Researcher: The target is the gliding motility protein GldC: MSNETNNEIVKSSQIRFNVMLDKENLPVQIQWDADDADVDGLQESKAVILSLWDGLQQNALRIDLWTKDMNVEEMNLFMFQTLSTLGDTYERATNNPELAKEIREFAHHFGYKAEVFGPDHVH

The starting binder is a nanobody, numbered sequentially along its chain: QVQLAESGGGLVQPGGSLRLSCSASGGSFSLSDFGWYRQAPGKQRELVASIGALIFGGTNYADSVKGRFTISRDNVEKRVYLEMNNLKPEDTAVYYCNAIYYAEHYWGQGTQVTVSS

The predicted pose of the binder on its target:
Amino acid sequence: MSNETNNEIVKSSQIRFNVMLDKENLPVQIQWDADDADVDGLQESKAVILSLWDGLQQNALRIDLWTKDMNVEEMNLFMFQTLSTLGDTYERATNNPELAKEIREFAHHFGYKAEVFGPDHVH
Amino acid sequence: QVQLAESGGGLVQPGGSLRLSCSASGGSFSLSDFGWYRQAPGKQRELVASIGALIFGGTNYADSVKGRFTISRDNVEKRVYLEMNNLKPEDTAVYYCNAIYYAEHYWGQGTQVTVSS
Repeated sequence: MSNETNNEIVKSSQIRFNVMLDKENLPVQIQWDADDADVDGLQESKAVILSLWDGLQQNALRIDLWTKDMNVEEMNLFMFQTLSTLGDTYERATNNPELAKEIREFAHHFGYKAEVFGPDHVH
Repeated sequence: QVQLAESGGGLVQPGGSLRLSCSASGGSFSLSDFGWYRQAPGKQRELVASIGALIFGGTNYADSVKGRFTISRDNVEKRVYLEMNNLKPEDTAVYYCNAIYYAEHYWGQGTQVTVSS
């Protein structure tokens, strides 16, 4: 039990996604915005990866989607950037730089295999 | 493109206090994650404190600075701060402001903090 009352709720904030579907229920456009974001209007995105941690069940619910025009080259780059920034998130959340480095090193390995670094990488 | 500029470094005696400031321009300040890193001579750059994007306020600190340092952000002035209290000689380093925006790291030029008697 906190005796500092630091758990009092004083504000709520939303992050919103709009997913536009074709007649076959395939995403053709994804838009998003967030309260308190300093960007103008709805933002466009071609892919979203959500991982929602359930603390009671201790597992993650995944919600992943992408638009029909997302191609493999874009998906490879998106995945590389996602893996790489998960390393940054882990370090910031846990203060464990050694394990964060392992995540970033795997991200680079993936990027090499998926050919996201351009012509200076040999197959 | 995000541009960062640090200020507020200097020479201070052990037990003293210092406030670092980082101005940010370009990109979206609200959608950027920010951190303060430091690098002492002969050592690798290390994360000291971080603060999450938007208004969610999630902060984290290196064990060596917990209870002494405080990171904060001012979304109106587009500045990030590091309040450093009870400074020790081992805090001597170049301190760098960092932003992560669209999976890219951006860095300032650094500001020197020297703690010596």

Modeller: All structures and binding effects here are computed rather than measured.

Researcher: What happens with the binder mutations Leu31 to Ala in CDR1 and Ile100 to Gln in CDR3?

Modeller: The modelled interface deteriorates sharply. Leu31 rests against the target's Trp32 and Val39, and Ile100 against its Asp88, but the variant cannot be placed reliably. Lost hydrophobic surface is a plausible cause, at either position. The starting design remains the template, the best design so far, on which each step builds.

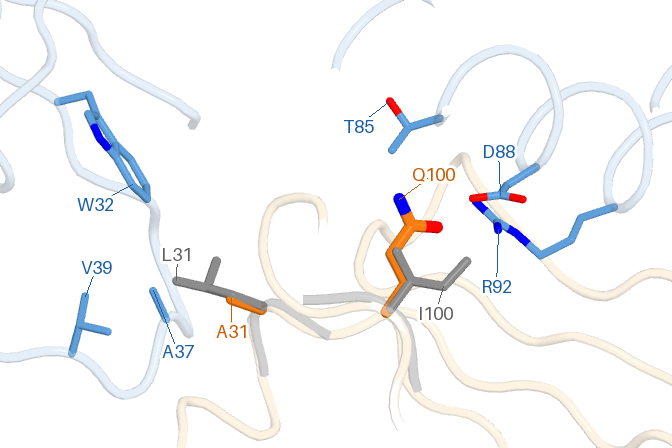
Leu31 to Ala and Ile100 to Gln overlaid on the template's pose, with old side chains gray, new ones orange and target residues, including Trp32, Val39 and Asp88, blue. These views use one predicted model apiece and draw its polar contacts as dashes; the text goes by what most predictions agree on, which may be fewer bonds.

Researcher: What about Ser30 to Arg in CDR1?

Modeller: The modelled interaction is essentially unchanged, so the template stays. Arg keeps the main-chain hydrogen bond to target Asp38 but loses serine's other bonds to it. New packing elsewhere, including binder Leu54 against target Asp36, may compensate.

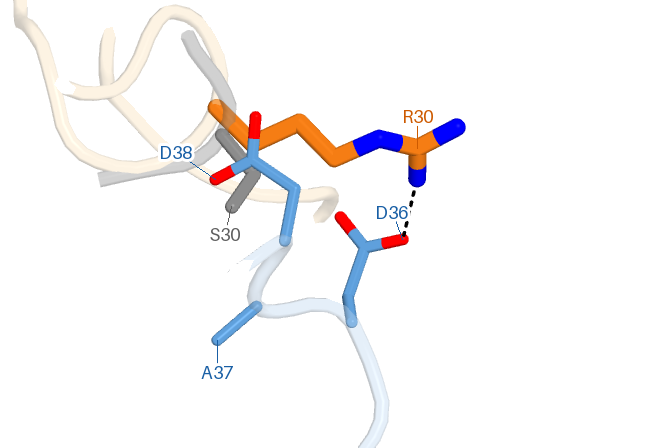
Ser30 to Arg beside target Asp36, Ala37 and Asp38.

Researcher: And Ser28 to Arg in CDR1, with His105 to Glu in CDR3?

Modeller: That pair is expected to hurt badly. In the template, Ser28 hydrogen-bonds to target Asp38 and His105 to target Asp88; the variant has no dependable pose. Arg may be too long for its site, and Glu may repel Asp88.

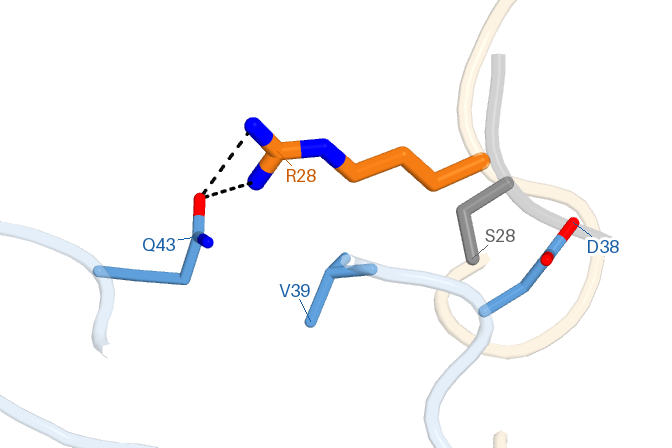
Ser28 to Arg near target Asp38, Val39 and Gln43.

Researcher: How does Asp33 to Thr in CDR1 fare?

Modeller: It is expected to make little difference and is not kept. Thr still touches target Arg92 but gives up the salt bridge, and binder Leu31 loses contact with target Val39. The charge pair therefore seems dispensable here.

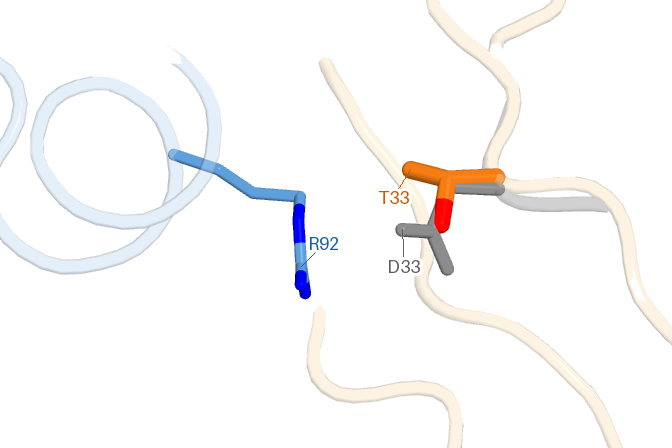
Asp33 to Thr beside target Arg92.

Researcher: What of Ser28 to Asp together with Ser30 to Asp?

Modeller: The modelled interaction gets much weaker. Both serines hydrogen-bond to target Asp38, and after the change no convincing arrangement emerges. That target loop also carries Asp35 and Asp36, so the added negative charges are probably repelled.

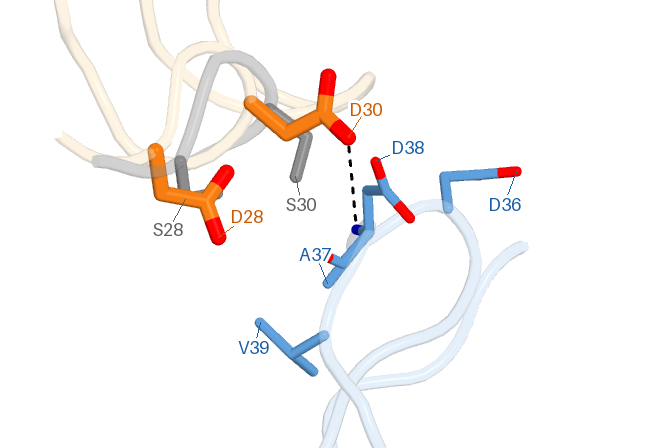
Ser28 to Asp and Ser30 to Asp along target residues Asp36 through Val39.

Researcher: What does Ser30 to Thr do alongside Ser50 to Gln in CDR2?

Modeller: The modelled interface improves, and this becomes the template. Thr retains a hydroxyl and hydrogen bonds to target Asp38, though its own main-chain bond and the contact with target Ala37 drop out. Gln50 lies against target Arg92, as serine did. Binder Asn60 shifts its hydrogen bond from the backbone of target Arg92 to that of Glu91. Neither mutation can be credited alone.

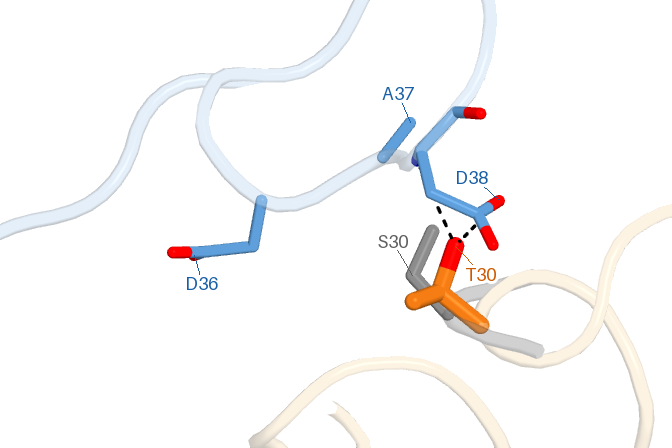
Ser30 to Thr beside target Asp36, Ala37 and Asp38.

Researcher: On that template, what about Phe29 to Leu and Thr30 to Trp, both in CDR1?

Modeller: They are expected to hurt severely. Phe29 bonds to target Asp38 through its main chain, and Thr30 bonds to the same residue, whereas the variant's placement is uncertain. Trp may crowd this spot, or Leu may support the loop's shape less well.

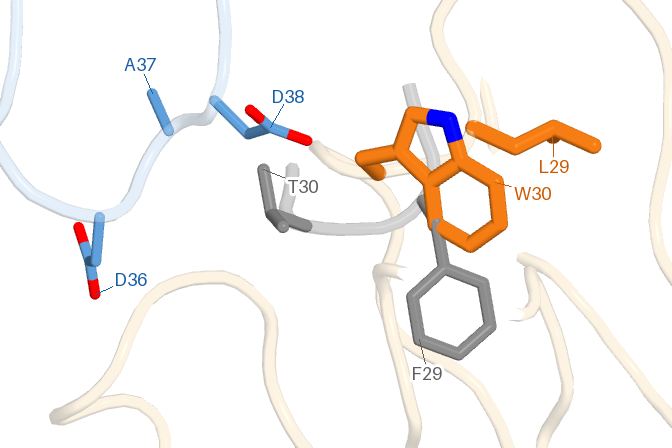
Phe29 to Leu and Thr30 to Trp near target Asp36, Ala37 and Asp38.

Researcher: And Ile51 to Trp in CDR2?

Modeller: The modelled interaction gets weaker, so Ile stays. Either side chain only grazes target Arg92, and the contacts do not explain the loss.

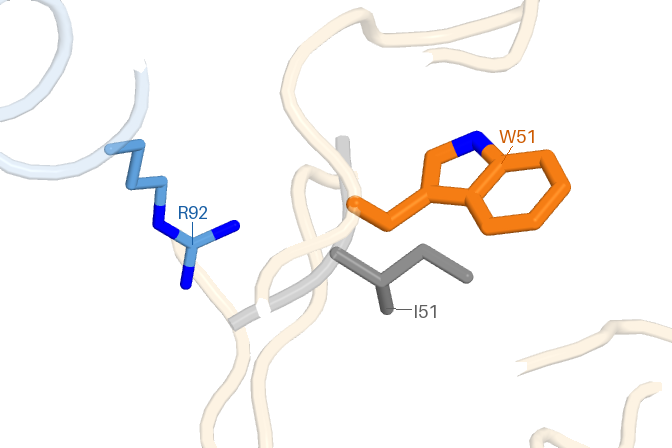
Ile51 to Trp near target Arg92.

Researcher: What follows from Gly52 to Arg in CDR2 and Tyr102 to Lys in CDR3?

Modeller: This step makes the modelled interface deteriorate greatly. Gly52 has only marginal contact with target Arg92, as does Tyr102 with target Gln81, and the variant finds no clear docking position. A bulky positive side chain near Arg92 could be responsible, though Lys102 may contribute.

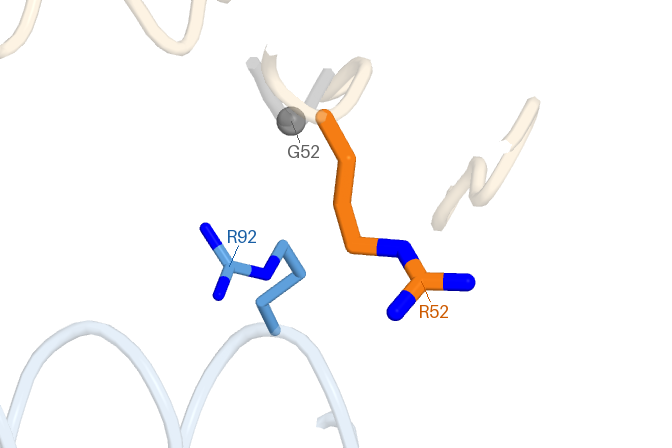
Gly52 to Arg near target Arg92.

Researcher: How about Leu54 to Tyr in CDR2 with Tyr102 to Trp?

Modeller: The modelled interaction gets stronger, and both mutations enter the template. Leu54 touched the target's Asp36 and Ala37. Tyr keeps those contacts, reaches the target's Ile15 and Ala34, and hydrogen-bonds to its Ser13 and the backbone of its Asp35 and Asp36. A ring tipped with a hydroxyl suits such a partly hydrophobic, partly polar patch. Trp102 still only brushes target Gln81, so Tyr54 is the likelier contributor, although this step does not separate them.

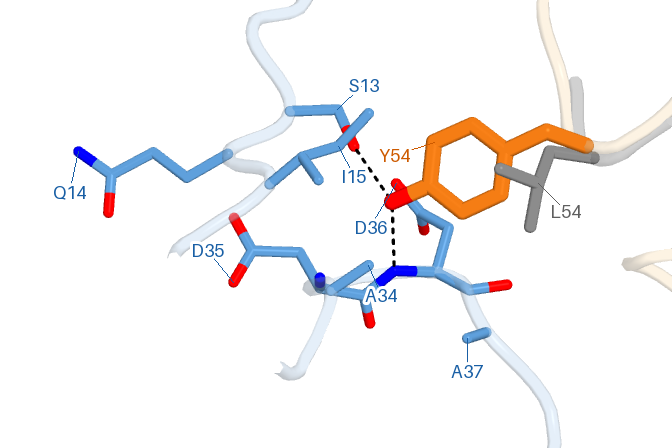
Leu54 to Tyr among target Ser13, Ile15 and Ala34 through Ala37.

Researcher: What happens with Thr30 to Ser and Asp33 to Glu?

Modeller: The pair is expected to hurt and is dropped. In the current template, Thr30 has a main-chain hydrogen bond to target Asp38; Ser loses it while keeping the other bonds. Glu33 preserves the salt bridge to target Arg92. The missing methyl or the longer acid might shift the loop.

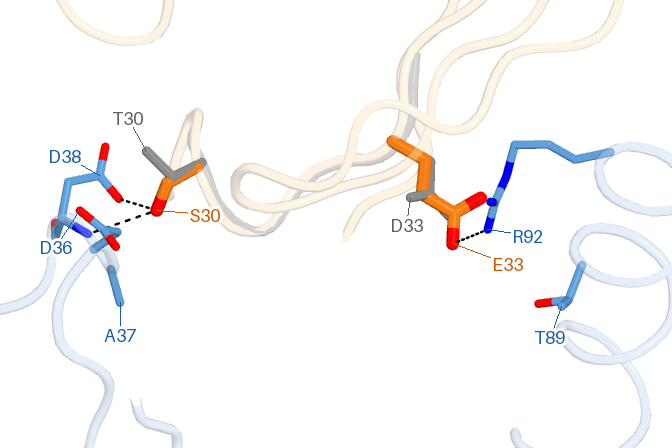
Thr30 to Ser and Asp33 to Glu with target residues including Asp38 and Arg92.

Researcher: And Tyr54 to Val?

Modeller: The modelled interaction becomes far weaker. Tyrosine's packing and hydrogen bonds vanish, and Val makes no lasting target contact, presumably because it is too short and lacks a hydroxyl. Binder Ile55 also loses target Lys11, and Thr30 its main-chain bond to target Asp38. This single mutation shows how much the template depends on Tyr54.

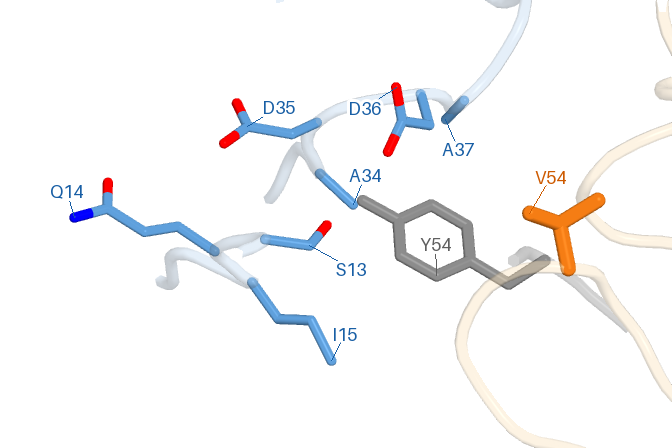
Tyr54 to Val among target Ser13, Ile15 and Ala34 through Ala37.

Researcher: What about Gly52 to Phe with Tyr54 to His?

Modeller: The modelled interface deteriorates heavily, leaving no trustworthy pose. His may be unable to span target Ser13 and Asp36 as Tyr does, and Phe may not fit where glycine skirts target Arg92.

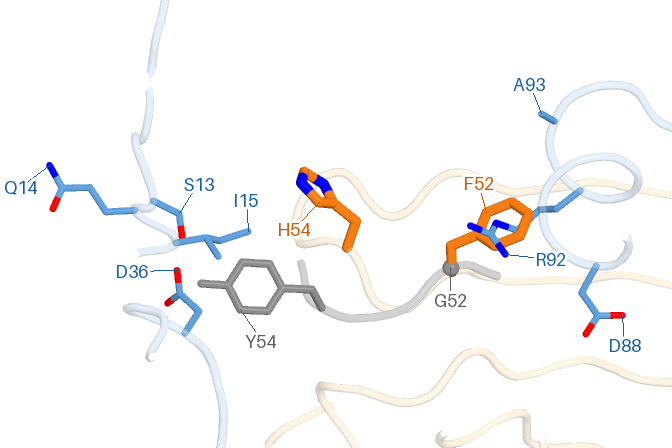
Gly52 to Phe and Tyr54 to His overlaid on the template's pose, near target Ser13, Ile15, Asp36 and Arg92.

Researcher: How does Ser28 to Lys fare?

Modeller: It is expected to hurt a great deal. Serine's hydrogen bond to target Asp38 gives way to a glancing contact, despite the opposite charges. Binder Thr30 and Tyr54 also lose bonds to that target loop. Since variants carrying Arg or Asp here fare badly too, albeit with second mutations, a small neutral side chain seems preferred.

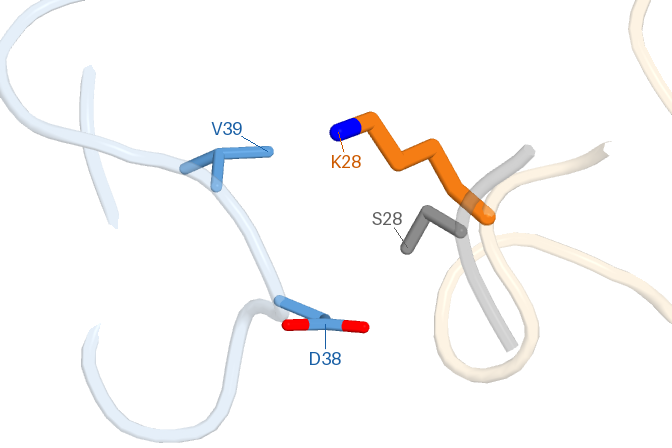
Ser28 to Lys near target Asp38 and Val39.

Researcher: What of Thr30 to Arg and Gln50 to Glu?

Modeller: Together they make the modelled interaction much weaker. Thr30 bonds to target Asp38, and Gln50 in this template to the backbone of target Arg92; the variant cannot be positioned with confidence. Arg30 was tolerated earlier, which casts suspicion on Glu, since it lacks glutamine's hydrogen-bond donor. The template has changed since then, however, so either could be responsible.

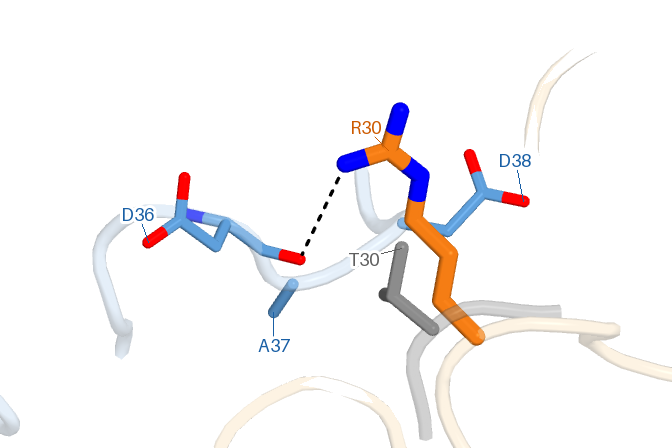
Thr30 to Arg beside target Asp36, Ala37 and Asp38.

Researcher: And Ser32 to Met in CDR1?

Modeller: This is expected to help, and it joins the template. Neither residue contacts the target consistently. Binder Ser28 moves its hydrogen bond from the side chain of target Asp38 to its backbone, hinting at a loop adjustment, but the contacts leave the gain unexplained.

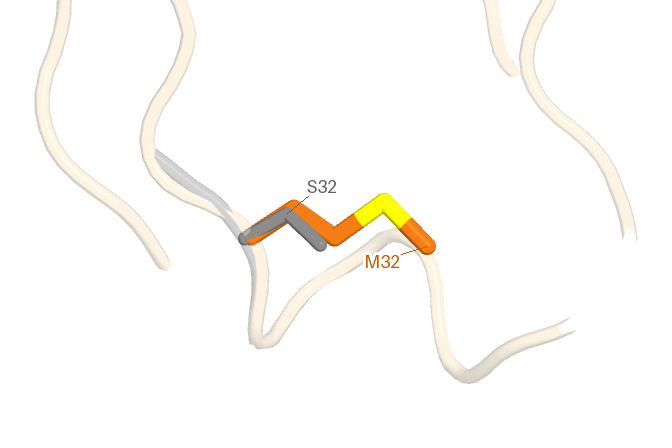
Ser32 to Met, with no target residue close enough to be drawn.

Researcher: Which design is best overall?

Modeller: The one carrying Ser30 to Thr, Ser32 to Met, Ser50 to Gln, Leu54 to Tyr and Tyr102 to Trp: QVQLAESGGGLVQPGGSLRLSCSASGGSFTLMDFGWYRQAPGKQRELVAQIGAYIFGGTNYADSVKGRFTISRDNVEKRVYLEMNNLKPEDTAVYYCNAIYWAEHYWGQGTQVTVSS

Its modelled interaction is far stronger than the starting design's, and its interface is predicted with confidence.

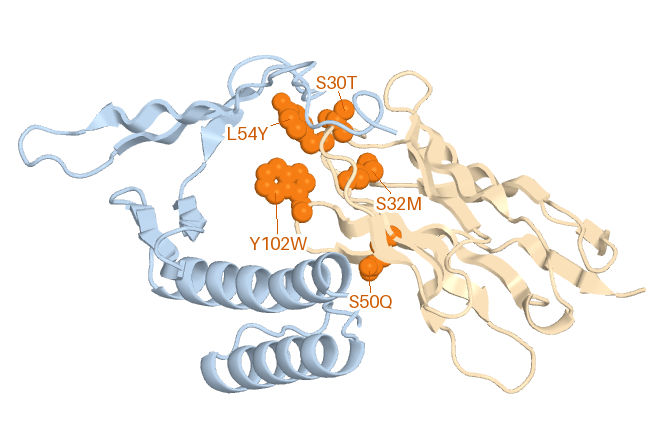
The final complex, with the target pale blue, the binder pale orange and the side chains that differ from the start as orange spheres.

Researcher: So what does this target want from a binder?

Modeller: The predictions favor neutral hydrogen-bonding groups around the target's acidic loop. Small hydroxyl residues, binder Ser28 and Thr30, engage target Asp38 together with the main chain of Phe29. Binder Tyr54 supplies both a ring and a hydroxyl to the patch around target Ser13, Ile15 and Asp36. Hydrophobic Leu31 and Phe56 cover the target's Trp32 and Ile15.

Along the target's helical face, binder Gln50 and Asp33 meet Arg92, though the salt bridge appears optional, while binder Ile100 and His105 meet Asp88. Met32 is favored without any steady contact.

The predictions argue against Lys at binder position 28, Trp at 51 and shrinking Tyr54 to Val. Less certainly, because the evidence comes from paired mutations, they also disfavor acids facing target Asp38 or Asp88 and bulky replacements for binder Gly52.